The target is a Cu-Zn family superoxide dismutase from Novosphingobium.

Target sequence: MATANLTDGMGKSVGMARVEQTGTVMRLVAEVSGLSTGDHGIHLHTTGKCEAPAFASAGGHLNPSSHQHGSMNPAGPHLGDLPNVAVGADGKGALSFVLTGSAAELAASLLDADGTAVVVHASADDYKTDPSGNSGGRIACGVLNRPA

Starting nanobody, numbered sequentially along the chain: QVQLVESGGGVVQPGRSLRLSCAASGSIRSIKVMGWYRQAPGKQRELVASILSSDGDTNYADSVKGRFTISRDNSKNTMYLQMNSLKPEDTAVYYCYALIILRITGFIQEIQNYWGQGTQVTVSS

Predicted structure:
Amino acid sequence: MATANLTDGMGKSVGMARVEQTGTVMRLVAEVSGLSTGDHGIHLHTTGKCEAPAFASAGGHLNPSSHQHGSMNPAGPHLGDLPNVAVGADGKGALSFVLTGSAAELAASLLDADGTAVVVHASADDYKTDPSGNSGGRIACGVLNRPA
Amino acid sequence: QVQLVESGGGVVQPGRSLRLSCAASGSIRSIKVMGWYRQAPGKQRELVASILSSDGDTNYADSVKGRFTISRDNSKNTMYLQMNSLKPEDTAVYYCYALIILRITGFIQEIQNYWGQGTQVTVSS
Repeated sequence: MATANLTDGMGKSVGMARVEQTGTVMRLVAEVSGLSTGDHGIHLHTTGKCEAPAFASAGGHLNPSSHQHGSMNPAGPHLGDLPNVAVGADGKGALSFVLTGSAAELAASLLDADGTAVVVHASADDYKTDPSGNSGGRIACGVLNRPA
Repeated sequence: QVQLVESGGGVVQPGRSLRLSCAASGSIRSIKVMGWYRQAPGKQRELVASILSSDGDTNYADSVKGRFTISRDNSKNTMYLQMNSLKPEDTAVYYCYALIILRITGFIQEIQNYWGQGTQVTVSS
């Protein structure tokens, strides 16, 4: 299991994410709070660095197969592409999503030497537009780490 | 348990049409995305067409634009692929795909990808 603390550009905690393995299945669970109502894009990024405020240090979406963005894109998706997290009127949202691929291949990609960041975006992912689904700026970020 | 069931595959001559259907059943809260993939012998599976449930927005592979039309019936959780002007290059196993919200527990949306078993489409003289 690996976990990430999600912080916004001012350093405020806005949630957590974790990757859990059950048998051969690997699941991403993310919980957020204090965000605007509506859908927010959420993605796994290639570099486990979360330098505020813009989080450019996380790089692009995790993409070992050199695909384009989006599950609705014939040239997609990225390995790091996830469904939107839906945030309610109370500013809270959460998802639990079964990642595509074997648990062994996913662990190798997510926990490599470069690490992996979980990034939450300002707007919804449209599931098709390269490179980020028109999801807007990066508003929260956290690095996936194995427990000590 | 969620199932995706395809129908409508078969053997046809070039230039003819087929209509594929995919019905989603089981304990489903809602469907976010549906689509059709295909896989020819010796090739990777590729997305052919997709449709977003929220607004009906569609996307197509370049190789099928103008010939194939994806549509859906929200009342039945059913998606269709109308395949016109079929070519030998369209020969493949066609798979139904869906991104499904299974349930909402509290405020957590449980989301998973689902695949059908596939239906063979063969275009030959």

All structures and binding outcomes here are computer predictions, not measurements.

With the starting design as the running best, what does mutating the binder's isoleucine 101 to glutamine, at a CDR3 position with no steady target contact, do to predicted affinity?

It raises it, and the mutation is kept. Gln101 makes no steady contact either, but elsewhere the binder's Glu110 gains a salt bridge to the target's Arg27, while hydrogen bonds to the target's Val98 and Thr100 disappear. The benefit may be indirect, through a resettling of CDR3.

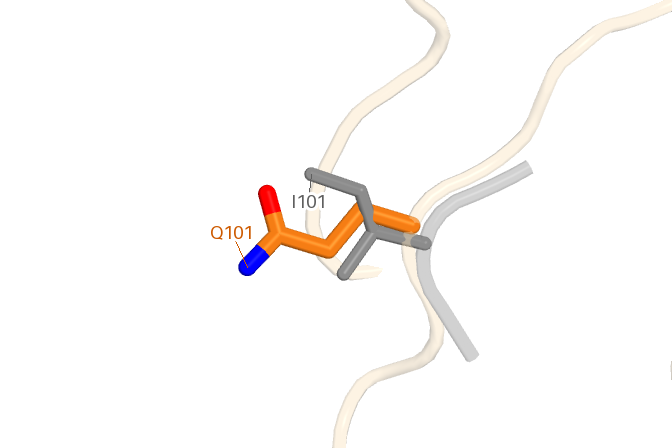
Isoleucine 101 to glutamine, with the old side chain gray and the new one orange; target residues, blue in close-ups, are too distant to be drawn. Only one of the repeated predictions is pictured each time, with dashes for its possible hydrogen bonds; the description keeps to bonds found in a majority of the models.

What affinity change is expected from three CDR3 mutations together: leucine 99 to phenylalanine, phenylalanine 107 to proline and isoleucine 111 to valine? On the target, Leu99 touches Pro83 and Tyr127, Phe107 lies against Lys92, Gly93 and Ala94, and Ile111 meets Pro83, Leu95 and Ser96.

A large decrease, so the running best stands. Phe99 trades Pro83 for Phe97, Pro107 only grazes Ala94, and Val111 keeps the old contacts. Proline may disturb CDR3 beside the target's strand, but this trial cannot single out a cause.

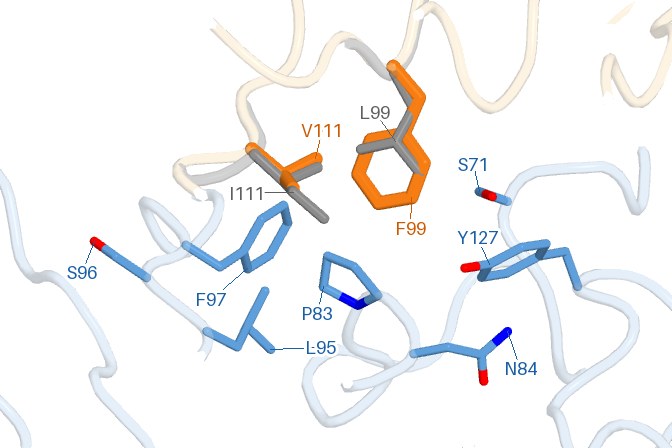
Isoleucine 111 to valine and leucine 99 to phenylalanine, near the target's Pro83, Leu95, Phe97 and Tyr127.

Would asparagine 113 to methionine, where CDR3 rests on the target's Phe97, make the binder better?

Probably not; it looks worse and is dropped. Met113 only brushes the target's Ser71 and Phe97, so the longer side chain may fit less well.

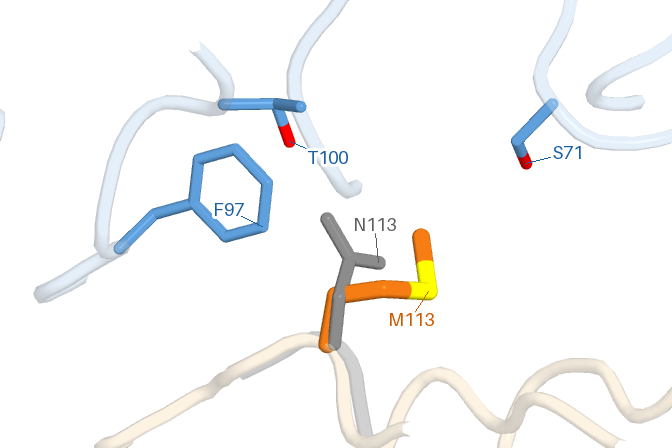
Asparagine 113 to methionine, with the target's Ser71, Phe97 and Thr100.

What does phenylalanine 107 to tyrosine do to predicted affinity, given that the original ring lies along the target's Lys92, Gly93 and Ala94?

It leaves it about the same, and Phe107 stays. Tyrosine keeps Ala94 and reaches the target's Glu31 but loses the other contacts, apparently an even trade.

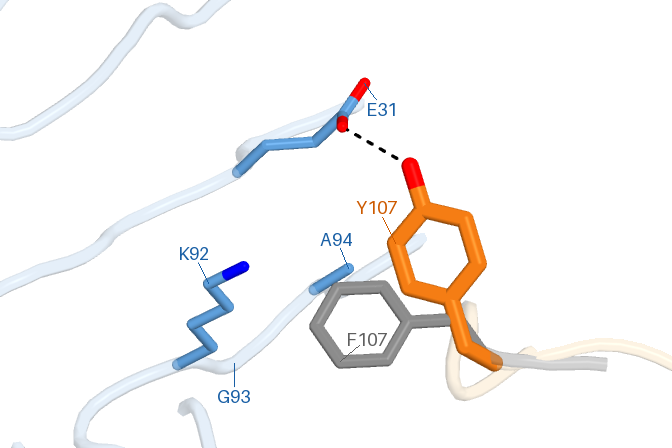
Phenylalanine 107 to tyrosine, with the target's Glu31, Lys92, Gly93 and Ala94.

In CDR1, the binder's Val33 sits against the target's Met72 and Tyr127. What affinity change is expected for valine 33 to isoleucine?

An increase, making this the running best. Ile33 touches the same residues, and its extra carbon may fill the hydrophobic space more snugly, although the binder's Leu99 loses touch with Tyr127.

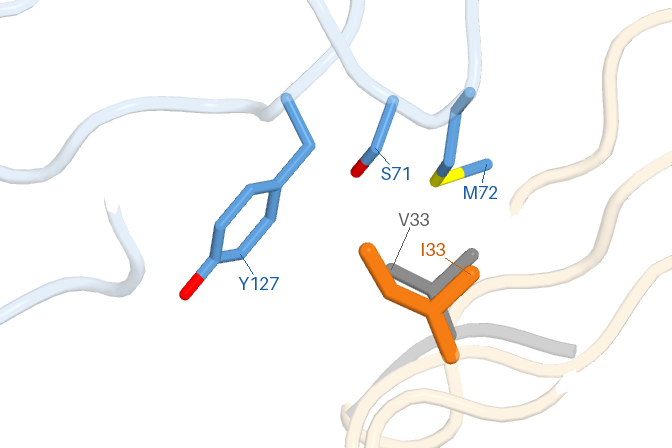
Valine 33 to isoleucine, with the target's Ser71, Met72 and Tyr127.

Would serine 50 to phenylalanine improve the binder? This CDR2 serine touches the target's Met72 and hydrogen-bonds to its backbone.

Probably not; it looks far worse and is discarded. Phe50 still touches Met72 but cannot make the hydrogen bond, and the binder's Ala61 loses the target's Pro74. The site seems to suit a small polar side chain.

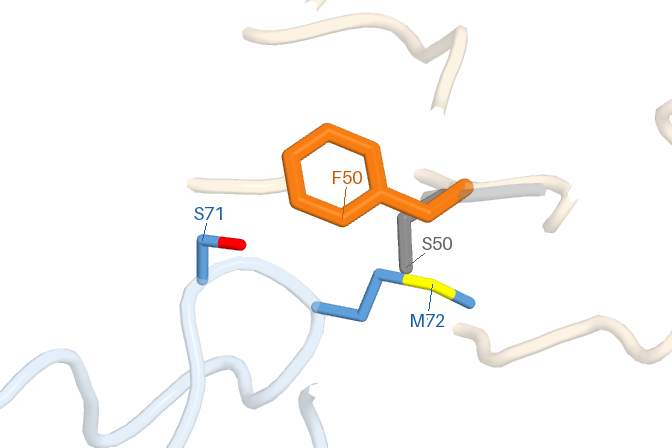
Serine 50 to phenylalanine, beside the target's Ser71 and Met72.

How does isoleucine 111 to threonine affect predicted affinity? Ile111 contacts the target's Pro83 and Leu95 and forms a backbone hydrogen bond with Ser96.

Hardly at all, so the running best is unchanged. Thr111 swaps Leu95 for Phe97 and adds a backbone bond to the target's Val98, while the binder's Phe107 loses its contacts. Gains and losses may cancel.

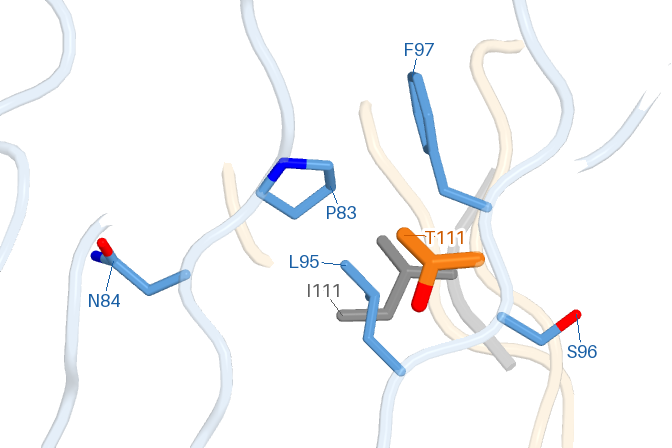
Isoleucine 111 to threonine, with the target's Pro83, Leu95, Ser96 and Phe97.

What affinity change is expected from phenylalanine 107 to tryptophan, isoleucine 111 to leucine and asparagine 113 to aspartate? These positions meet, respectively, the target's Lys92 through Ala94; its Pro83, Leu95 and Ser96; and its Phe97.

A decrease, and none is kept. Trp107 exchanges Lys92 for Glu31, Leu111 loses Leu95 but gains a backbone bond to Val98, and Asp113 stays on Phe97. A negative charge beside that ring could be costly, though the effects cannot be separated.

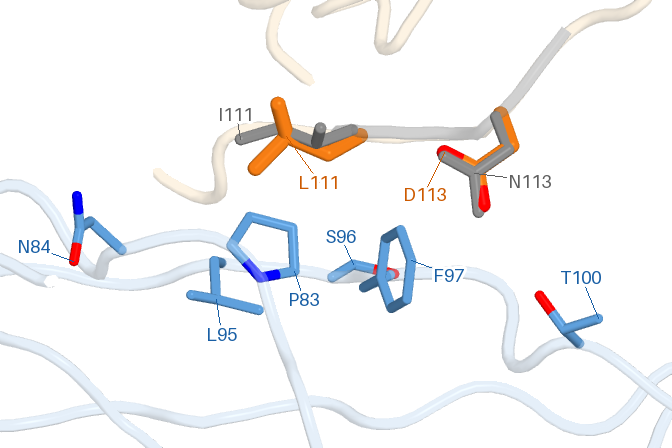
Isoleucine 111 to leucine and asparagine 113 to aspartate, near the target's Pro83, Leu95, Phe97 and Thr100.

Would leucine 52 to isoleucine, where CDR2 nestles against the target's Met72 and Tyr127, make a better binder?

Probably not; it looks much worse, and Leu52 stays. Ile52 keeps Met72 but loses Tyr127, and the binder's Ala61 parts from the target's Pro74. The two side chains are the same size, so branching nearer the backbone likely spoils the fit.

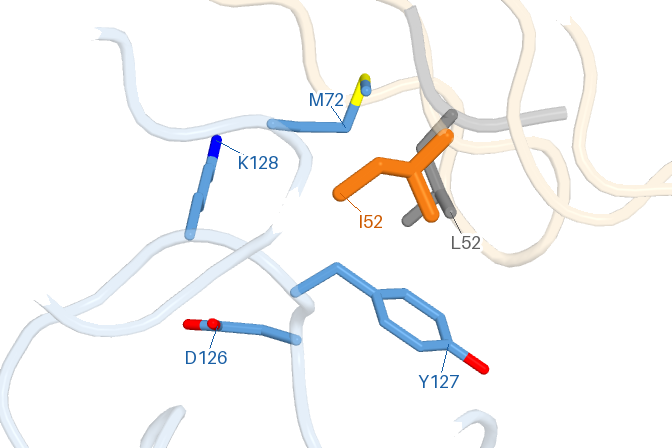
Leucine 52 to isoleucine, with the target's Met72, Tyr127 and Lys128.

What do lysine 32 to leucine, phenylalanine 107 to tyrosine and isoleucine 111 to tyrosine do to predicted affinity? Lys32, in CDR1, has no steady contact; Phe107 covers the target's Lys92 through Ala94, and Ile111 meets its Pro83, Leu95 and Ser96.

They raise it, and all three join the running best. Leu32 reaches the target's Tyr127, Tyr107 gives up Lys92 but hydrogen-bonds to Glu31, and Tyr111 adds a backbone bond to Val98. The binder's Glu110 loses its salt bridge. Tyr107 alone made little difference earlier, which hints at the other mutations or the combination.

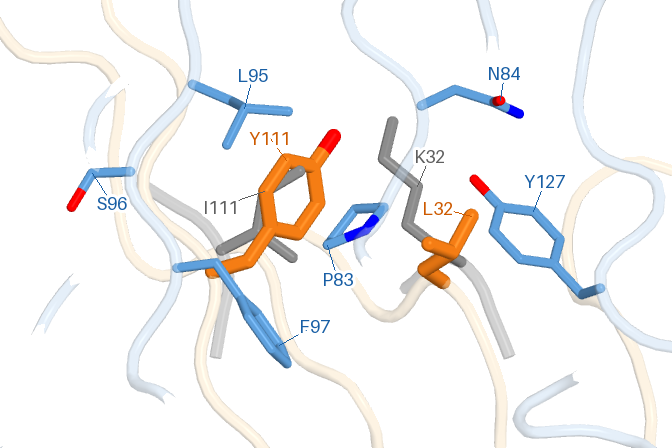
Isoleucine 111 to tyrosine and lysine 32 to leucine, near the target's Pro83, Leu95, Phe97 and Tyr127.

The binder's Tyr107 now bonds to the target's Glu31 and touches Gly93 and Ala94. What affinity change is expected for tyrosine 107 to histidine?

None to speak of, and tyrosine stays. His107 retains the Glu31 hydrogen bond and the Ala94 contact, suggesting that a smaller ring suffices.

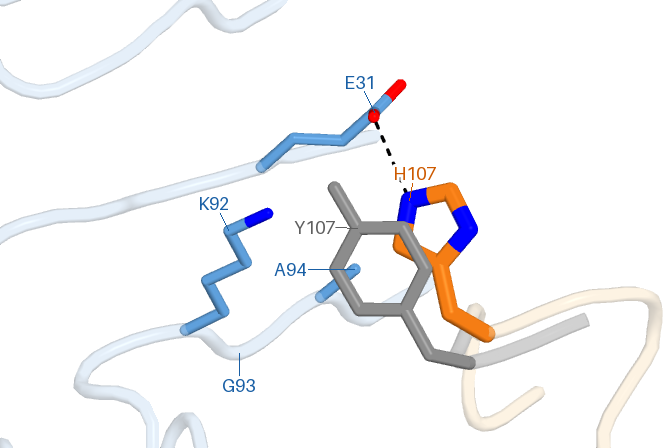
Tyrosine 107 to histidine, with the target's Glu31, Gly93 and Ala94.

Would leucine 99 to tyrosine help, at a position now touching the target's Pro83 and Phe97?

Probably not; predicted binding is far weaker, and the mutation is dropped. Tyr99 exchanges Pro83 for the target's Ser71, and the binder's Tyr111 and Asn113 lose Leu95 and Phe97, respectively. A bulky ring likely displaces its neighbors, which would also fit the earlier trial containing Phe99.

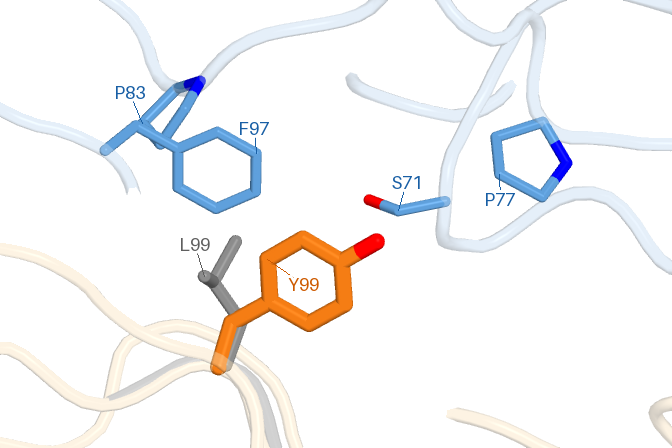
Leucine 99 to tyrosine, with the target's Ser71, Pro83 and Phe97.

What does glutamate 110 to alanine, where CDR3 leans on the target's Ser96, do to predicted affinity?

It leaves it essentially unchanged, so Glu110 remains. Ala110 scarcely reaches Ser96, and some other CDR3 contacts loosen. With its salt bridge already gone, the glutamate seems to contribute little.

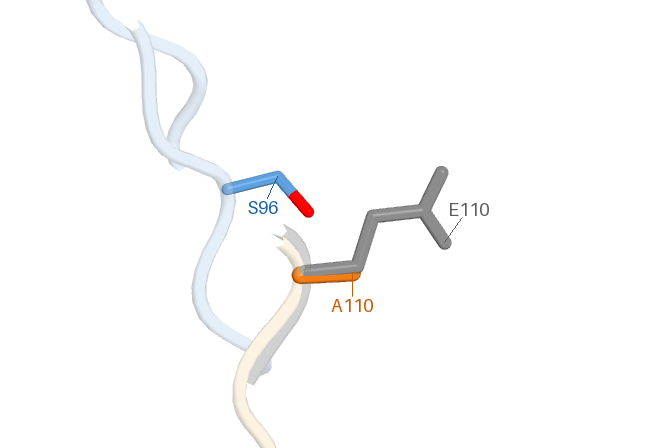
Glutamate 110 to alanine, beside the target's Ser96.

What affinity change is expected from serine 50 to glutamate, leucine 99 to valine and tyrosine 107 to aspartate? On the target, Ser50 bonds to Met72, Leu99 touches Pro83 and Phe97, and Tyr107 meets Glu31, Gly93 and Ala94.

A large decrease, and the running best stands. No reliable bound arrangement emerges, so the new contacts are unknown. Crowding at position 50, a gap at 99 and repulsion between Asp107 and Glu31 are all possible.

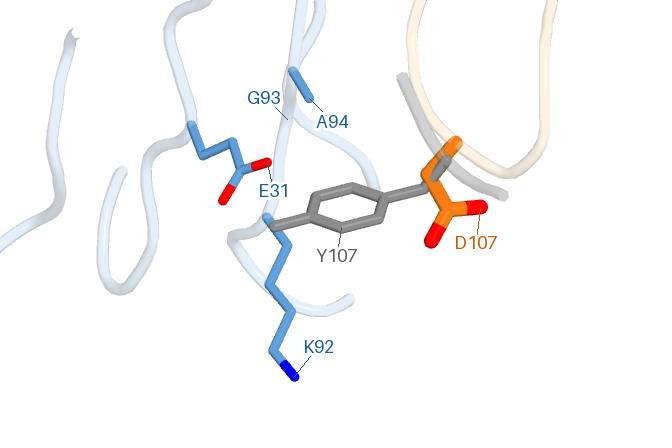
Tyrosine 107 to aspartate, with the target's Glu31, Lys92, Gly93 and Ala94.

Would tyrosine 97 to valine, glutamine 109 to serine and glutamine 112 to valine make the binder better? In CDR3, Tyr97 grazes the target's Ser71, Gln109 forms backbone bonds with its Ala94 and Ser96, and Gln112 touches its Val98.

Probably not; the variant looks worse and is dropped. Ser109 and Val112 preserve their contacts, but Val97 has no steady one, and the binder's Asn113 leaves the target's Phe97. The contacts do not reveal which mutation is responsible.

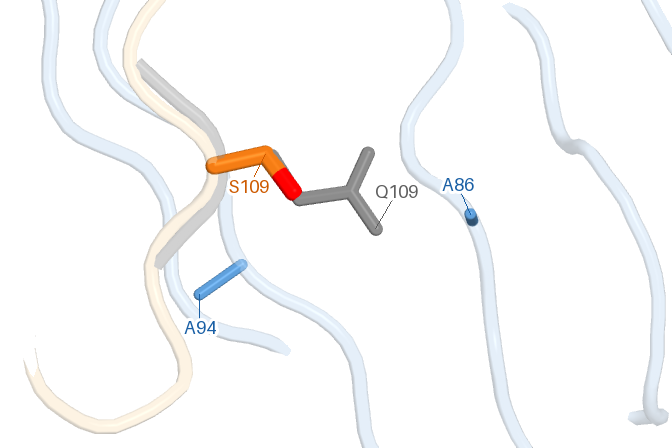
Glutamine 109 to serine, with the target's Ala86 and Ala94.

Which design comes out best overall?

The one combining isoleucine 101 to glutamine, valine 33 to isoleucine, lysine 32 to leucine, phenylalanine 107 to tyrosine and isoleucine 111 to tyrosine. It is predicted to bind far better than the start, with a confidently modelled interface.

Its sequence: QVQLVESGGGVVQPGRSLRLSCAASGSIRSILIMGWYRQAPGKQRELVASILSSDGDTNYADSVKGRFTISRDNSKNTMYLQMNSLKPEDTAVYYCYALIQLRITGYIQEYQNYWGQGTQVTVSS

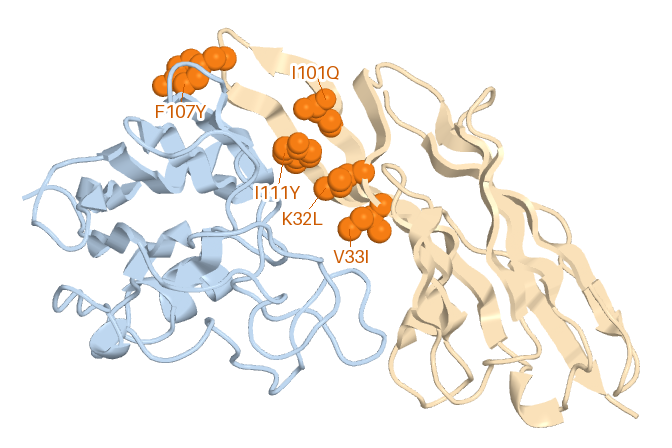
The final complex, with the target pale blue, the binder pale orange and side chains that differ from the start as orange spheres.

So what does this target want from a binder?

The predictions favor a close hydrophobic fit around the target's Met72 and Tyr127, supplied by the binder's Ile33 and Leu52, with Leu32 possibly helping. They favor a small hydrogen-bonding serine at binder position 50. The binder's Asn59 also bonds to Met72's backbone, and its Asp57 pairs with the target's Lys128, though neither was varied.

In CDR3, they favor backbone pairing of positions 109 and 111 with the target's strand from Ala94 to Val98, plus Leu99 and Asn113 against its Phe97. Position 107 accepts phenylalanine, tyrosine or histidine, 111 accepts isoleucine, threonine or tyrosine, and 110 tolerates alanine. Glutamine is preferred to isoleucine at 101, despite making no steady contact.

They disfavor bulky rings at 50 and 99, isoleucine at 52 and methionine at 113. Proline or aspartate at 107 is also suspect, though each appears only alongside other mutations.